Researcher: What is the target?

Modeller: The Ig-like C2-type domain of human cell adhesion molecule 4, here paired with a 93-residue helical minibinder. None of these binders has been made or assayed, so the structures and binding effects are all computed.

Researcher: The target sequence is: PTARIHASQAVVREGDTLVLTCAVTGNPRPNQIRWNRGNESLPERAEAVGETLTLPGLVSADNGTYTCEASNKHGHARALYVLV

The starting binder is: SLKEIYAILFYIIMFIIFNSKNLTYQDFETLLQAALQLAFKAGDVKFTEEMLKRIRKVHEFLLEEENFSEEEKKDRRKDFEKMMDSIIKYNNQ

Co-folded model of the target and the binder:
């Protein structure tokens, strides 16, 4: 399988809402997508629903490396998005 | 200052993109996306025409090196052009 992260906007400002979408492929197509931020928990206000991670009201504490992980019986896929 | 740090990081990332021999396509995408964010936060750096030319050359080289199917290459080229449009838009503001 494969995974890629698309961001709703290329540049972000404090206060913006950023939406990350994990685009997955595979046969069978993965249906369980997990969002993480490195070794940290996701921000408390973050909303992870399926393939979508929503980061409302961005602050500098939200910076970090976000990953989406997806798998099927044939393997695992992971994608990274760096928020600075 | 914090803005100076952002600018330094931008140039370090661009150096890595242009000179790394072990860069994967995914690394390239992640680094370029981070570089745009850093340029925006620094506020006084721009992507030069020479940088844009080199970014395109690195992209095409890495895309061909990864053994993607032709369908996958088409999708990734489409996404890359969206990123380039964002960079050009940033440069022009």
């Amino acid at each position: 399988p494969t995974a890629r992260i698309h961001a709703s906007q290329a540049v972000v400002r404090e206060g913006d809402t950023l939406v990350l979408t994990c685009a997955v492929t595979g046969n069978p197509r993965p249906n369980q997508i997990r969002w993480n931020r490195g070794n940290e928990s996701l921000p408390e206000r973050a909303e992870a629903v399926g393939e979508t991670l929503t980061l409302p009201g961005l602050v500098s504490a939200d910076n970090g490396t976000y990953t989406c992980e997806a798998s099927n019986k044939h393997g695992h896929a992971r994608a990274l998005y760096v928020l600075v | 200052s914090l803005k100076e740090i952002y600018a330094i990081l931008f140039y370090i990332i661009m150096f890595i993109i242009f000179n790394s021999k072990n860069l994967t396509y995914q690394d390239f995408e992640t680094l370029l996306q981070a570089a745009l964010q850093l340029a925006f936060k620094a506020g006084d750096v721009k992507f030069t025409e020479e940088m844009l030319k080199r970014i395109r050359k690195v992209h095409e080289f890495l895309l061909e090196e990864e053994n993607f199917s032709e369908e996958e290459k088409k999708d990734r080229r489409k996404d890359f052009e969206k990123m380039m449009d964002s960079i050009i838009k940033y440069n022009n503001q």

Where do they meet?

Modeller: Mainly along the target's strand from Arg78 to Leu83 and the adjoining Val84, with Arg4 on another strand and a loop from Ala10 to Arg13. The binder's helix 2 makes most of the contacts, assisted by helix 4.

Researcher: What does the binder mutation Q33N do?

Modeller: Predicted affinity decreases sharply. Gln33 in helix 2 lies against the target's Tyr81 and hydrogen-bonds to the backbone of Val82. Asparagine keeps the amide but may be too short to reach; the complex can no longer be modelled reliably.

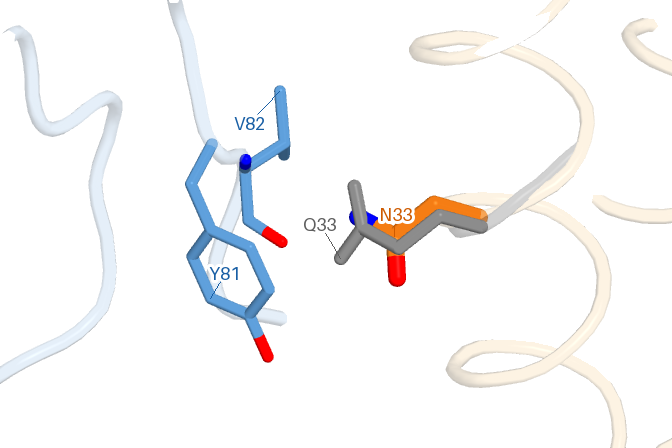
Q33N overlaid on the earlier pose near target Tyr81 and Val82, with the old side chain gray, the new one orange and target residues blue. The close-ups each come from a single predicted structure, whose polar contacts are dashed; some don't hold up in repeat predictions, and the text doesn't count them.

Researcher: And Q37R, one turn along?

Modeller: It is predicted to weaken binding greatly. Gln37 hydrogen-bonds to the target's Tyr81 and the backbone of Val82 and Val84. Arginine is longer and cannot accept hydrogen bonds, a possible explanation, though no dependable pose emerges.

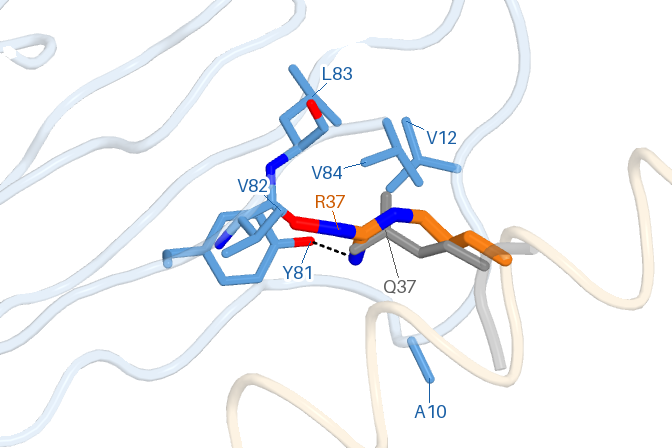
Q37R near target Tyr81, Val82 and Val84.

Researcher: What about K41W?

Modeller: A large predicted loss. Lys41, further along helix 2, rests on the target's Val84 and hydrogen-bonds to its backbone. A rigid indole may not fit where the flexible chain does, but its placement is uncertain.

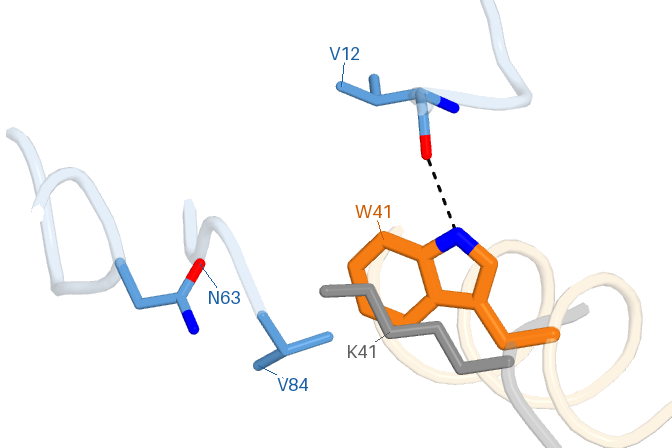
K41W near target Val12, Asn63 and Val84.

Researcher: How does S86D fare?

Modeller: Predicted affinity increases. Ser86 in helix 4 only grazes the target's Ala10, whereas aspartate packs against it. That closer fit may be the reason. This becomes the best design so far, and later designs keep Asp86.

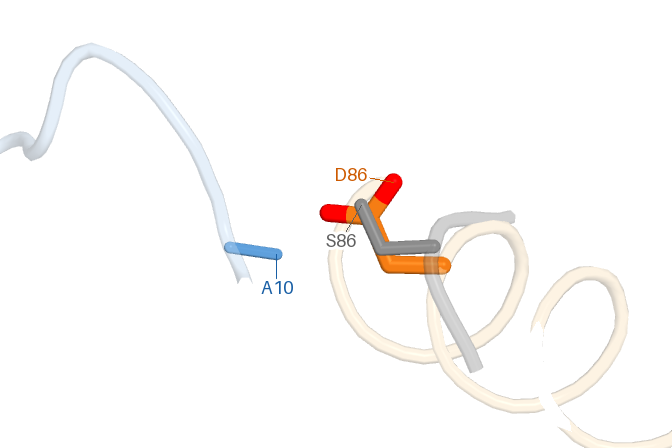
S86D beside target Ala10.

Researcher: What about T30Y with R76D?

Modeller: Predicted binding is much weaker. Thr30 in helix 2 sits on the target's Val82, and Arg76 in helix 4 lies against the target's Arg4 despite their like charges. Aspartate could relieve that repulsion, while tyrosine could crowd the strand. Without a reliable pose or separate mutations, neither can be singled out.

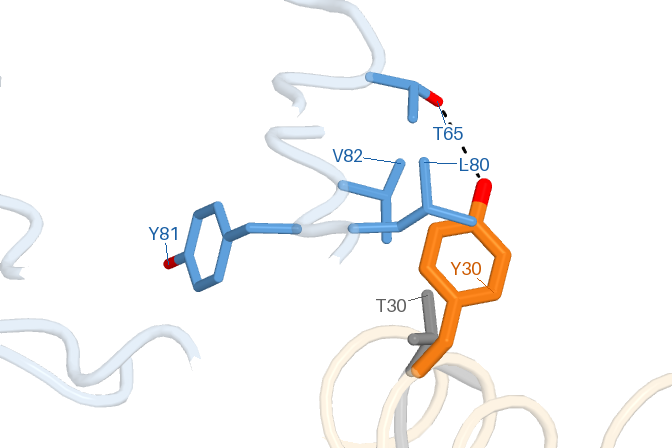
T30Y near target Leu80, Tyr81 and Val82.

Researcher: And A34G?

Modeller: It is predicted to weaken binding. Ala34 in helix 2 packs against the target's Val82, while glycine only brushes Val84. The binder's Gln33 and Asp75 pick up packing on target Val82 and Arg4, respectively, but losing the methyl group and loosening the helix probably cost more.

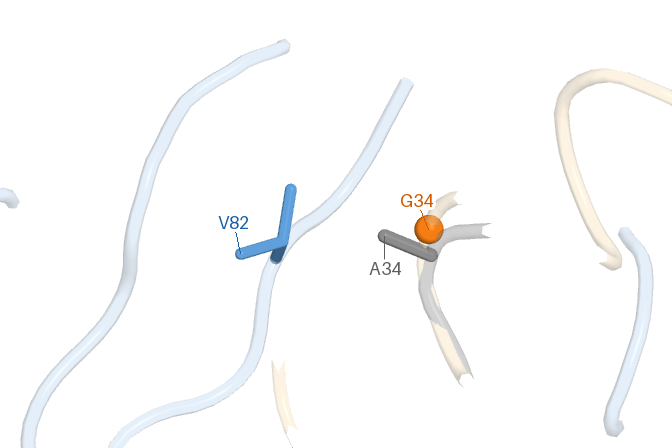
A34G beside target Val82.

Researcher: What happens with T30V and A34L together?

Modeller: A predicted gain. Val30 packs on the target's Leu80, where threonine met Val82, and Leu34 covers both Val82 and Val84. Nonpolar side chains plausibly suit this hydrophobic patch, although the credit belongs to the pair. Both join Asp86 in the best design so far.

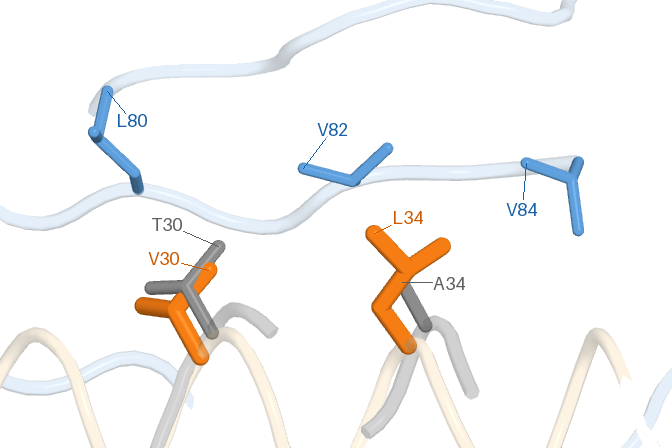
T30V and A34L with target Leu80, Val82 and Val84.

Researcher: How about K21P with Q26D?

Modeller: Predicted affinity decreases. Binder position 21, in a loop, has no lasting target contact either way. Gln26 in helix 2 hydrogen-bonds to the backbone of the target's Arg78; aspartate does not, and the binder's Gln33 loses its backbone bond to Val82 too. Those losses could explain it, though proline may contribute.

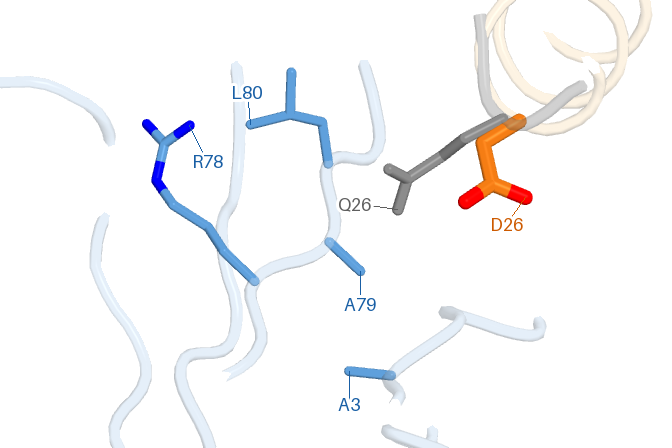
Q26D near target Arg78, Ala79 and Leu80.

Researcher: What does E29A do?

Modeller: Predicted binding is far weaker. Glu29 in helix 2 forms a salt bridge with the target's Arg4, which alanine cannot. Hydrogen bonds from binder Gln26 to target Arg78 and from binder Gln33 to target Tyr81 also vanish, suggesting that the bridge steadies its neighbours.

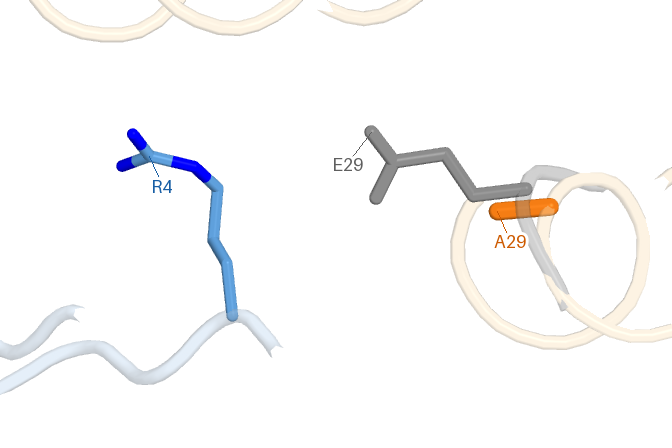
E29A beside target Arg4.

Researcher: And E29A combined with Q26L?

Modeller: A large predicted loss against the best design so far. Neither new residue holds on to the target, so the Arg4 bridge and Arg78 backbone bond go. The binder's Leu34 also leaves target Val82, and new packing from binder Glu72 and Asp75 does not compensate. E29A alone already costs heavily, leaving leucine's share unclear.

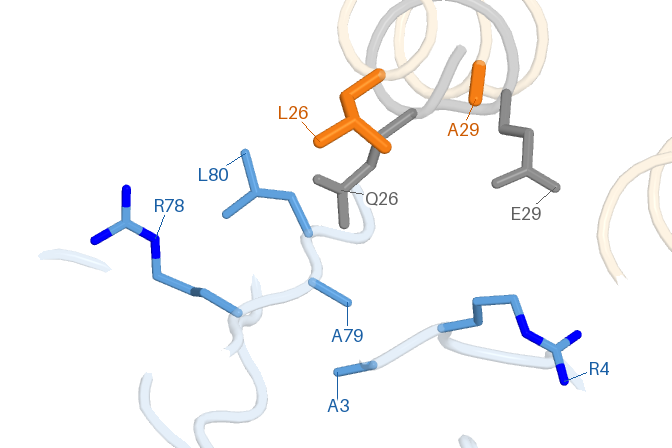
Q26L and E29A near target Arg4 and Arg78.

Researcher: What about E29D?

Modeller: Predicted affinity drops steeply. Aspartate keeps the negative charge but makes no stable contact with the target's Arg4. Being one carbon shorter, it apparently cannot span the gap.

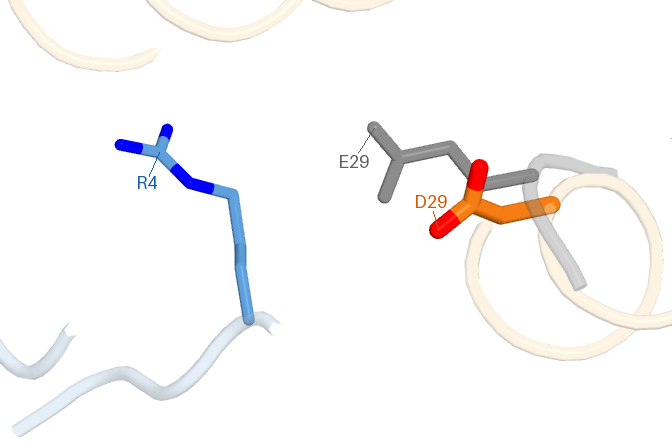
E29D beside target Arg4.

Researcher: How do E49P and D75E fare together?

Modeller: They are predicted to weaken binding. Position 49 in helix 3 has no persistent target contact before or after. In helix 4, Glu75 just reaches the target's Arg4, where Asp75 had no firm contact, but binder Glu29 loses its bridge and binder Gln33 its hydrogen bond to target Tyr81. Competition for Arg4 or a helix disturbed by proline could be responsible.

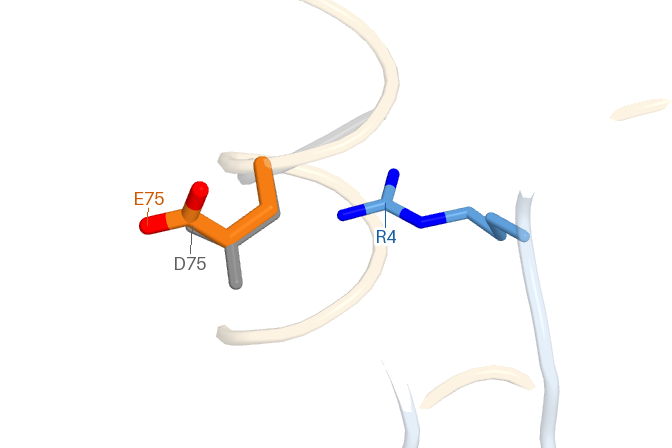
D75E beside target Arg4.

Researcher: And Q26L with Q37M?

Modeller: Predicted binding is much weaker. Met37 packs on the target's Leu83 and Val84 but gives up glutamine's backbone bonds, and Leu26 loses the one to Arg78. The binder's Lys41 gains a bond to the target's Val84 backbone, yet the Glu29 bridge and Gln33's bond to target Tyr81 disappear. Packing seems a poor substitute, though the two mutations cannot be separated.

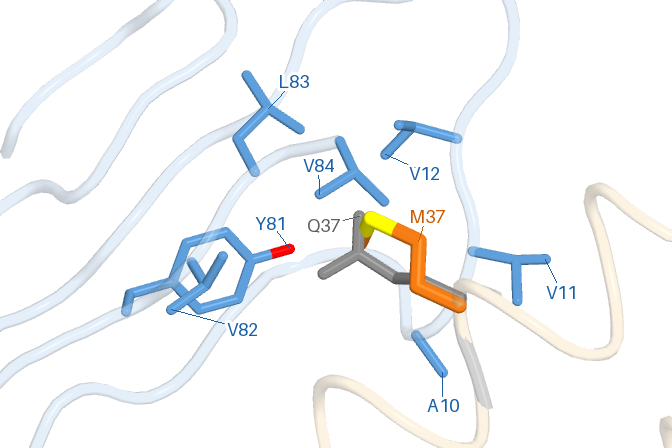
Q37M near target Val82, Leu83 and Val84.

Researcher: What about F40L with D79S?

Modeller: A large predicted loss. Phe40 in helix 2 lies across the target's Val11 and Arg13, and Asp79 in helix 4 forms a salt bridge with Arg4. Leucine offers less surface and serine no charge. Either might matter, and no trustworthy pose remains to say which.

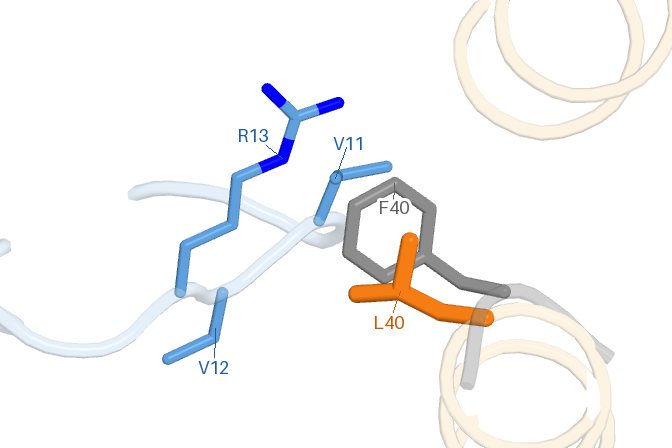
F40L near target Val11, Val12 and Arg13.

Researcher: How does Q37L fare?

Modeller: Predicted affinity falls sharply. Leucine cannot make glutamine's hydrogen bonds to the target's Val82 and Val84 backbone, and the binding mode becomes uncertain. Together with the arginine and methionine designs, this suggests a need for an amide here.

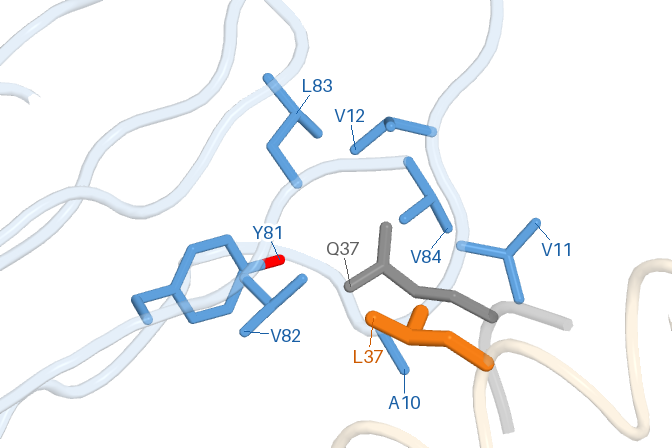
Q37L near target Tyr81, Val82 and Val84.

Researcher: And E29L?

Modeller: It is predicted to weaken binding greatly. The bridge to the target's Arg4 goes, along with the same neighbouring hydrogen bonds lost with alanine, despite a new bond from binder Glu72 to target Thr2. This position appears to need both charge and reach.

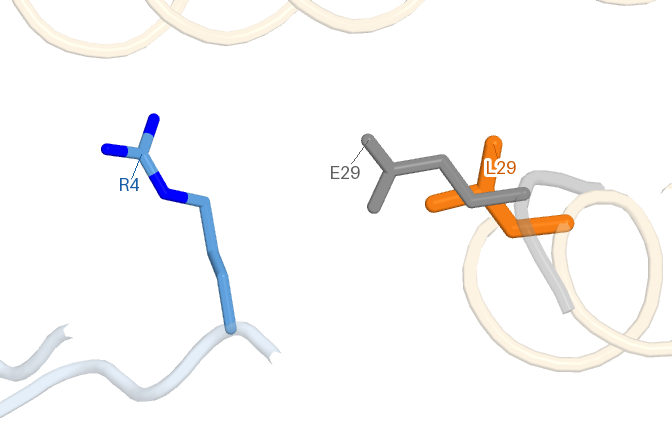
E29L beside target Arg4.

Researcher: What does L36K do?

Modeller: Predicted binding is far weaker. Leu36 in helix 2 packs against the target's Val11. Lysine would bring a charge to that nonpolar contact, a likely penalty, though no credible pose shows it.

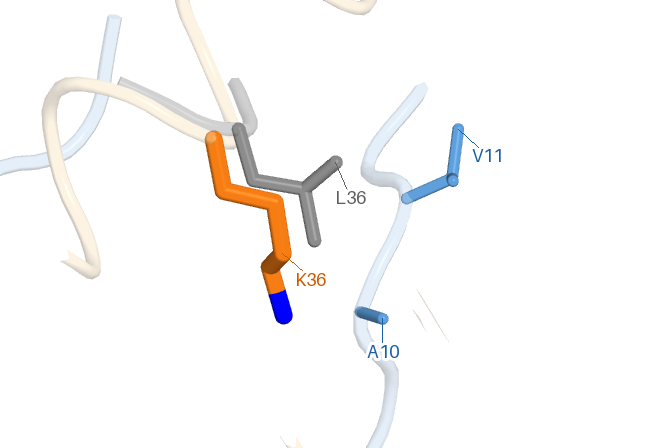
L36K near target Ala10 and Val11.

Researcher: Which design is best overall?

Modeller: The one carrying T30V, A34L and S86D. Its predicted binding is much stronger than the starting binder's, and its interface is modelled with confidence.

Its sequence is: SLKEIYAILFYIIMFIIFNSKNLTYQDFEVLLQLALQLAFKAGDVKFTEEMLKRIRKVHEFLLEEENFSEEEKKDRRKDFEKMMDDIIKYNNQ

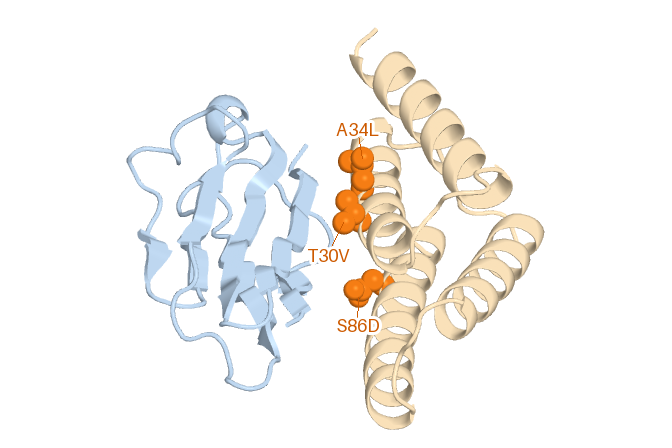
The final complex, with the target pale blue, the binder pale orange and side chains that differ from the start as orange spheres.

Researcher: What does this target want from a binder?

Modeller: The predictions favor glutamines at binder positions 33 and 37 to hydrogen-bond with the target's strand backbone, and glutamate at 29 to reach its Arg4. They favor nonpolar side chains beside these: Val30 and Leu34 over the target's Leu80, Val82 and Val84, and Leu36 on its Val11. Lys41 is worth keeping against target Val84, as is Asp86 against target Ala10. The binder's Gln26, Phe40 and Asp79 also look useful, though each changes only alongside another mutation.

The predictions argue against shortening the polar side chains at 29 and 33, trading those at 29 and 37 for hydrophobic ones, and placing glycine at 34, lysine at 36, arginine at 37 or tryptophan at 41.